Substitutions in a minibinder against a bacterial nuclease superfamily protein

The target is a bacterial PD-(D/E)XK nuclease superfamily protein.

Target sequence: MIDPSFESSVFINCPFDRDYAAILQAMLFCIVYLGFHPRLATERTDSAENRLEKIRGLIEASKYSIHDLSRCQAARKGEHFRLNMPFELGIDYGCRQYFGRGRDKKKILILEAKPYRYQAAISDLSGCDIDIHDGDYQKAVRKVRNWLVTEAGAPAEGAGKILNAYVDFQEWNYQRQLAAGFSDADIQDYPTRELLDAMLEWVAAGKPV

Starting binder sequence: SKLEKLFERFFKDMVKILKELKKIQDEIDEKSDDDDYDEKMDKLIKLAFKMFFKEVKKAKKERDEIDAQ

The predicted pose of the binder on its target:
């Protein structure tokens, strides 16, 4: 059974550390701004097995996927999440090849920070777009916007306009956080899920300036 | 359907591979040789890509056989 939101869902496989947060947040904004629904597997309270099933479900429910392989090799001892990146890409590509029920229409974007380190390992994958953002959130927005316009029929608004709108959203959200009594520390440690909810609220409010 | 069963088997096999790779990472973490840690992890990530995509290619061949029937 296809999830009703399949056609507008974008699964995101990327680093979740603080050093990547600026890129993730900008990409989330770009996706929401263009009318798509980002899907993240950010829950840590479930067992490792339950988390893998959630990832599978999000991949199956999403017509579009972004896999950012930057920092894939920057593992910390005891953390297995970097092994999840090639796993999730493999599941996603496999879903496109085998699942049926329209999943052969899935579109996959692969992002890297620098010239491709793992090209040989994935060069056999056909039909995946590969792009470089240089660790720059503005470049990441441009690549995601261009890909969504080309592959998903997103509104062809300029990346510069989206980046300007992102500044407007950040100012709007900052004022809302201050009014709610958030400290500077609370704002700097703001959960990604709440930020995504704020982006949705901003769009629903008419994208105020 | 045959495709749903294929994908289910594919997913289970991918999970088994992930578990084996996590065991290898645990051995690397436990032995803690700071001089070689980044190199060992880079090799492990490259191995992970190779193992996962070998399963993807295997499952694609099985899908093609189903489609040819």
């Amino acid at each position: 059974m296809i999830d009703p939101s399949f056609e507008s869902s974008v699964f995101i496989n990327c680093p979740f550390d603080r050093d990547y947060a600026a890129i993730l947040q900008a990409m989330l904004f770009c996706i929401v701004y263009l009318g798509f629904h980002p899907r993240l597997a950010t829950e840590r309270t479930d067992s490792a097995e339950n988390r893998l099933e959630k990832i599978r479900g999000l991949i199956e429910a999403s017509k579009y996927s972004i896999h950012d392989l930057s920092r894939c090799q920057a593992a910390r001892k005891g953390e297995h999440f970097r092994l999840n990146m090639p796993f999730e890409l493999g599941i996603d590509y496999g879903c496109r090849q085998y699942f049926g029920r329209g999943r052969d229409k899935k579109k996959i974007l692969i992002l890297e920070a620098k010239p491709y380190r793992y090209q040989a390992a994935i060069s056999d994958l056909s039909g995946c777009d590969i792009d470089i953002h240089d660790g720059d959130y503005q470049k990441a927005v441009r690549k995601v916007r261009n890909w969504l316009v080309t592959e998903a029929g997103a509104p062809a608004e300029g990346a510069g306009k989206i980046l300007n709108a992102y500044v407007d959203f950040q100012e709007w959200n900052y004022q809302r956080q201050l009014a709610a009594g958030f400290s500077d520390a609370d704002i700097q440690d703001y959960p990604t899920r709440e930020l995504l909810d704020a982006m949705l609220e901003w769009v629903a409010a008419g994208k105020p300036v | 359907s045959k495709l749903e069963k294929l994908f289910e088997r594919f997913f289970k096999d991918m999970v088994k591979i992930l578990k084996e790779l996590k065991k290898i990472q645990d051995e690397i973490d436990e032995k803690s040789d700071d001089d070689d840690y980044d190199e060992k992890m880079d090799k492990l990530i490259k191995l992970a890509f190779k193992m996962f995509f070998k399963e993807v290619k295997k499952a694609k061949k099985e899908r093609d056989e189903i489609d040819a029937q």

Every structure here is predicted, and each verdict on binding is computed from the modelled interface, not measured.

Q: The starting binder is the first template. In its helix 2, I45 rests against target R82, L83 and Y118, while R63 contacts target Y98 and hydrogen-bonds to the Q97 backbone. What do I45M and R63N do?

A: Computed binding goes down sharply. M45 adds target C72 and P86, but N63 loses the hydrogen bond. Asparagine may be too short, or flexible methionine may fit less snugly than isoleucine.

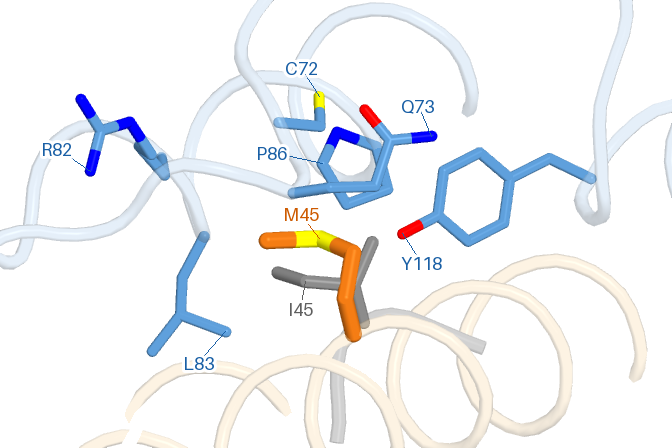
I45M with target R82, L83, P86 and Y118; in the close-ups, old side chains are gray, new ones orange and target residues blue. Throughout, dashed lines are the polar contacts of just the one model drawn; only those that persist from model to model count as bonds in the text.

Q: In binder helix 1, L18 touches target L52, L83 and F87, and L21 touches L83. How does L18A with L21V fare?

A: This mutant is expected to be a much weaker binder. A18 keeps only F87, V21 meets target F81 and L83, and nearby contacts with target H80 vanish. The smaller side chains probably leave a hydrophobic patch underfilled.

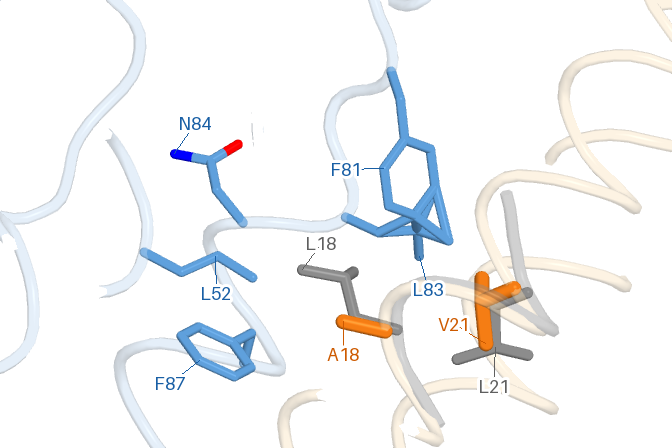
L18A and L21V with target L52, F81, L83 and F87.

Q: F52, in binder helix 2, lies against target P86 and F87. What if F52M is paired with R63S, replacing the arginine that bonds to target Q97?

A: The predicted effect is negative. M52 keeps both partners, but S63 loses the hydrogen bond, and binder K46 sits near the like-charged target R117. Losing the flat ring or the arginine could account for the drop.

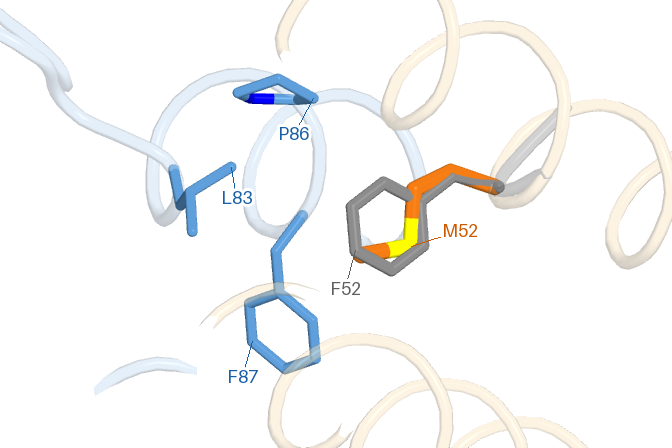
F52M with target P86 and F87.

Q: Binder M14, in helix 1, covers target F87, G90 and I91. F53, in helix 2, contacts target L89, G90, A121, I122 and L125. What follows from M14W and F53N?

A: The pair is computed to be highly unfavorable, and the binder cannot be placed reliably. Tryptophan may crowd the target helix, and polar asparagine seems ill suited to such hydrophobic surroundings.

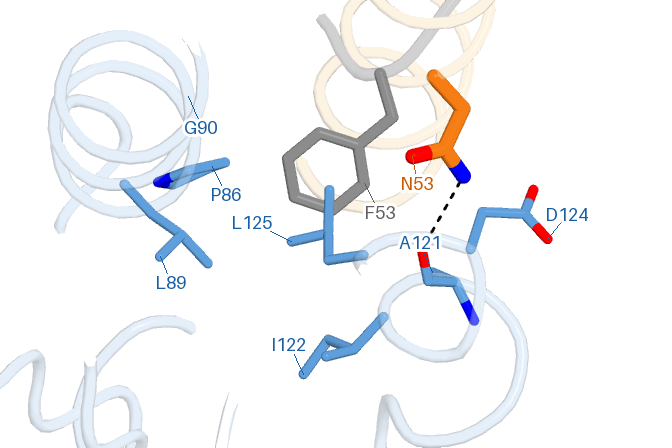
F53N with target L89, G90, A121, I122 and L125.

Q: What about F52I and R63Q, at the binder positions facing target P86 and F87, and Q97 and Y98, respectively?

A: Computed binding falls steeply, and the model settles on no trustworthy arrangement. Branched isoleucine may stand in poorly for the ring, but all the position 63 substitutions also remove arginine, so the cause is uncertain.

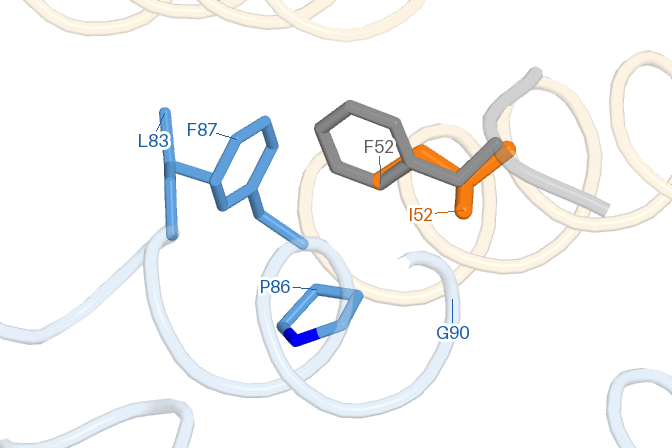
F52I with target P86 and F87.

Q: Binder F10, in helix 1, touches target I91, G94 and Y98, and Y37, in helix 2, leans on target K77. What comes of F10Y and Y37D?

A: Predicted binding is essentially unchanged, so the template stays. Y10 gives up Y98 but hydrogen-bonds to the target G90 backbone, while D37 only grazes K77. Gains and losses may cancel.

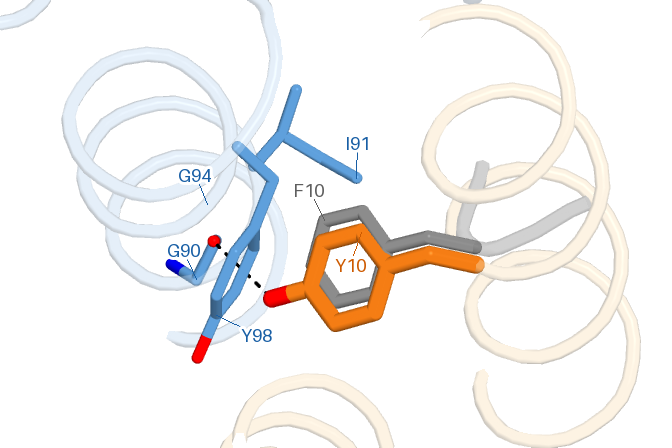
F10Y with target G90, I91, G94 and Y98.

Q: In binder helix 2, F49 contacts target L69, P86, Y118, A121 and I122, and K57 forms a salt bridge with target D124. How do F49M and K57E compare?

A: The predicted effect is neutral, and neither is kept. M49 retains every partner except L69, while E57 has no lasting contact. Methionine apparently fills this pocket adequately, and the salt bridge seems dispensable.

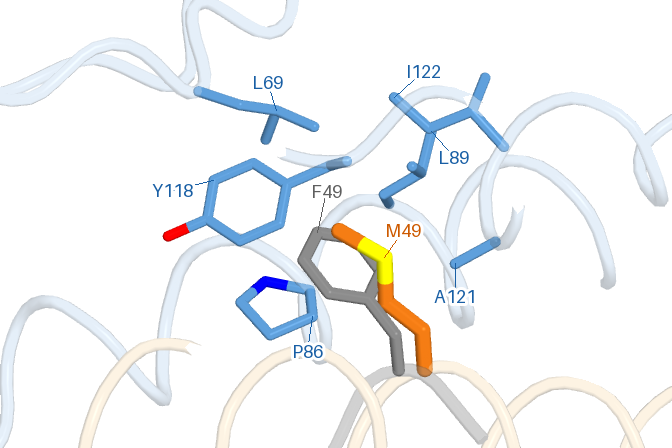
F49M with target L69, P86, Y118, A121 and I122.

Q: Binder F52 sits on target P86 and F87, and V56, a helical turn away, on G90 and Y93. What happens with F52W and V56I?

A: A weaker binder is expected. W52 keeps the same partners, and I56 trades G90 for target Y98. Binder F49 loses target L69 and F53 loses L89, suggesting that the added bulk disturbs neighboring packing, despite new salt bridges elsewhere.

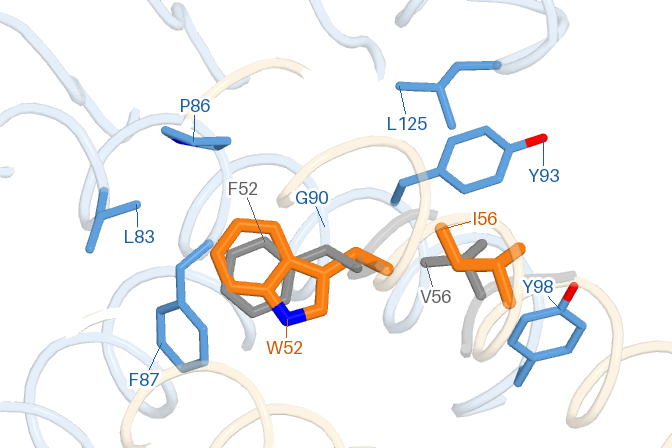
V56I and F52W with target P86, F87, G90, Y93 and Y98.

Q: Binder Q25, in helix 1, hydrogen-bonds to the target E79 backbone and touches H80 and L83. F53 occupies the hydrophobic site around target L89 and I122. What do Q25S and F53Y bring?

A: Computed binding goes down. S25 merely brushes L83, and Y53 touches only target D124 and L125. Serine is probably too short for the hydrogen bond, and the tyrosine hydroxyl may draw the ring out of its nonpolar site.

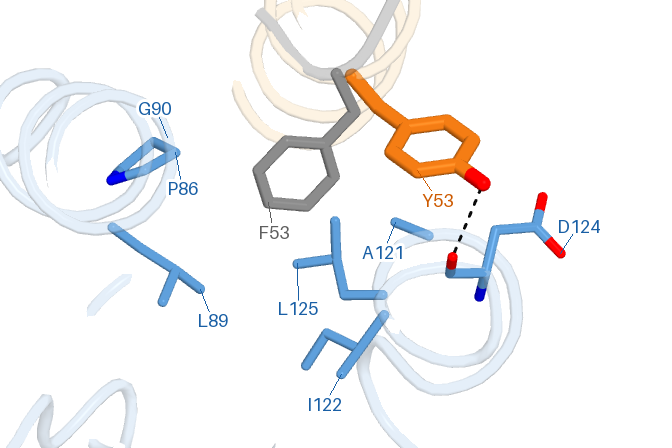
F53Y with target L89, I122, D124 and L125.

Q: Binder L3, in helix 1, hardly reaches target Y98 and F99, and D42, in helix 2, hardly reaches Q73 and Y118. What results from L3E and D42E?

A: Computed binding goes up, and this mutant becomes the template. E3 remains marginal, whereas E42 forms a salt bridge with target R117 and both packs against and hydrogen-bonds to Y118. Glutamate's extra reach is a plausible reason, though neither substitution is tested alone.

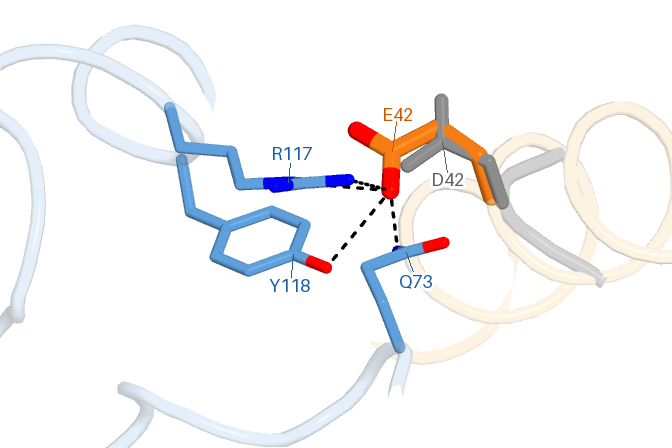
D42E with target Q73, R117 and Y118.

Q: Binder F10 lies against target I91, G94 and Y98, and D33, in the loop between the helices, skims target K77. What is the effect of F10M and D33S?

A: They are computed to be unfavorable. M10 keeps the same partners and S33 stays peripheral, though binder E42 loses its hydrogen bond to target Y118. The contacts explain little, but since tyrosine is tolerated at position 10, a ring may cover the small G94 better.

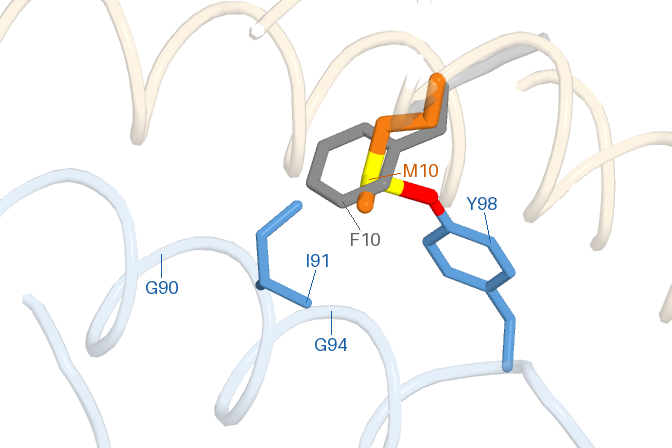
F10M with target I91, G94 and Y98.

Q: In binder helix 1, F7 contacts target R56, E60, G94, C95, Y98 and F99, and K22 contacts H80 and L83. How do F7P and K22I turn out?

A: The predicted effect is positive, and both join the template. P7 touches only Y98 and F99, and I22 only H80, while binder F53 gains target Y93 and V56 gains G94. Proline is often tolerated near the start of a helix, and its compactness may let the binder settle closer. Isoleucine could also contribute.

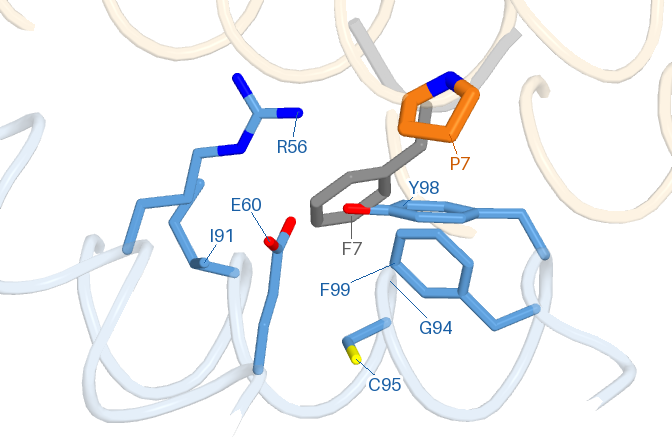
F7P with target R56, E60, C95, Y98 and F99.

Q: Binder V15, in helix 1, meets target L52 and F87, and F49 fills the pocket lined by target L69, P86, Y118, A121 and I122. What do V15L and F49L do?

A: Computed binding holds about level, leaving the template in place. L15 keeps its partners, and L49 loses L69 and I122. As with methionine, a nonaromatic hydrophobic residue seems sufficient at position 49.

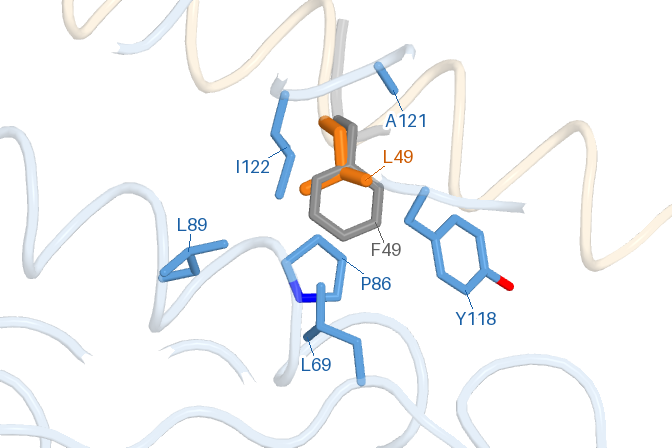
F49L with target L69, P86, Y118, A121 and I122.

Q: What if V15L, beside target L52 and F87, comes with E20K, at a binder helix 1 position that has no consistent target contact?

A: No real change is predicted, and neither is adopted. L15 touches only F87 this time, and K20 stays off the interface. Valine and leucine appear interchangeable here.

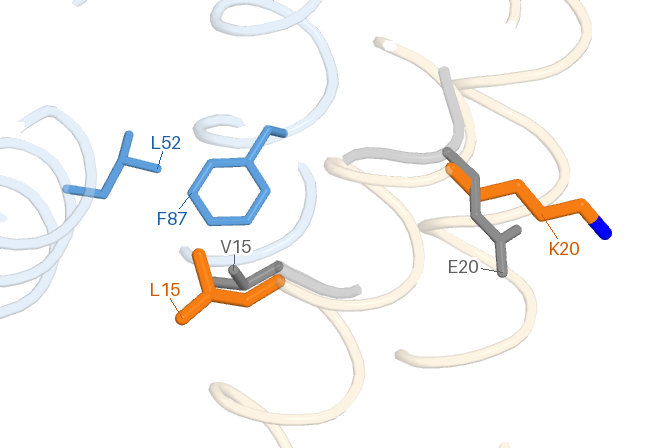
V15L and E20K with target L52 and F87.

Q: Binder P7 touches target Y98 and F99, and loop residue D34 has only faint contact with target K77. How do P7Y and D34Q perform?

A: This mutant is expected to be a weaker binder. Y7 adds target R56, C95 and a hydrogen bond to E60, while Q34 loses touch. Binder V56 loses target G94, D26 its bond to H80, and M41 its contact with R82. A large ring at position 7 may shift the binder at a cost elsewhere, consistent with the F7P mutant.

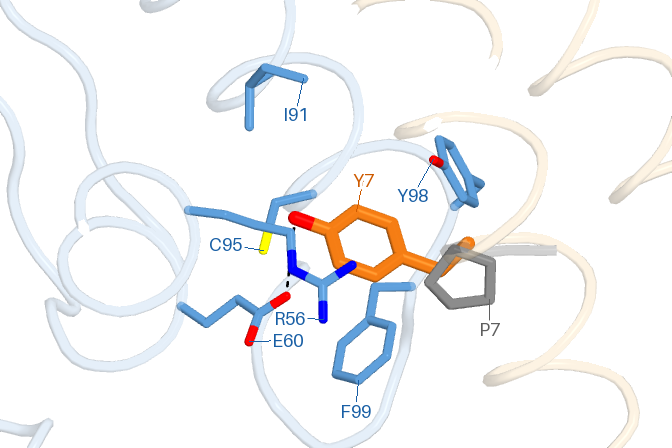
P7Y with target R56, E60, C95, Y98 and F99.

Q: The backbone of binder loop residue S32 hydrogen-bonds to target K77, and M41, in helix 2, rests on target R82. What happens with S32E and M41E?

A: The predicted effect is negligible, so the template stands. E41 gains a salt bridge with R82 and a hydrogen bond to the target A74 backbone, while E32 only packs against K77. Binder Q25 and D29 lose their bonds to the target E79 and G78 backbone, perhaps offsetting the gains.

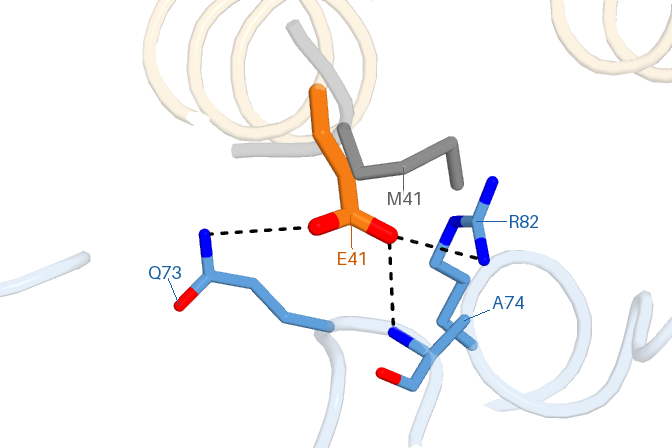
M41E with target Q73, A74 and R82.

The best design carries L3E, F7P, K22I and D42E. Its interface is modelled with confidence, and it is predicted to be a much stronger binder than the start.

Final binder sequence: SKEEKLPERFFKDMVKILKELIKIQDEIDEKSDDDDYDEKMEKLIKLAFKMFFKEVKKAKKERDEIDAQ

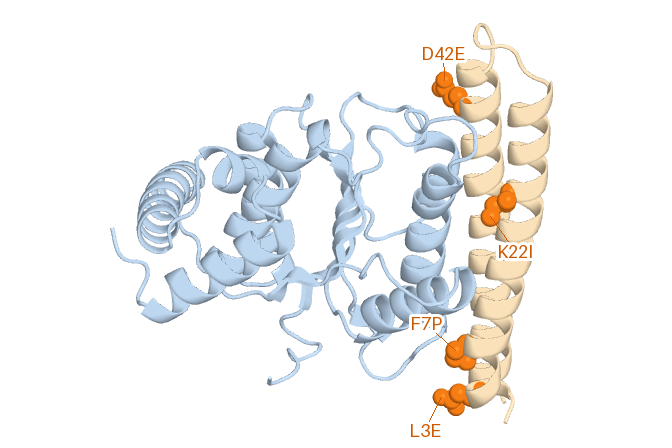
The final complex, with the target pale blue, the binder pale orange and side chains that differ from the start as orange spheres.

Q: What does this target want from a binder?

A: The predictions favor a closely fitted hydrophobic face over the target helix from L83 to Y98, though paired substitutions leave individual roles inferred. The preferred binder core has an aromatic ring at 10, methionine at 14, leucine at 18 and 21, isoleucine at 45, phenylalanine at 52 and 53, and valine at 56. Position 15 accepts valine or leucine, and 49 accepts phenylalanine, methionine or leucine.

At the edges, the models favor compact proline at 7, isoleucine at 22 and long polar side chains: Q25 for the target E79 backbone, E42 for target R117, and R63 for the backbone around target Q97 and Y98. They argue against shrinking the core leucines, tryptophan at 14 or 52, polar groups at 53 and a bulky ring at 7. Added contacts bring no predicted gain in several mutants that lose others elsewhere.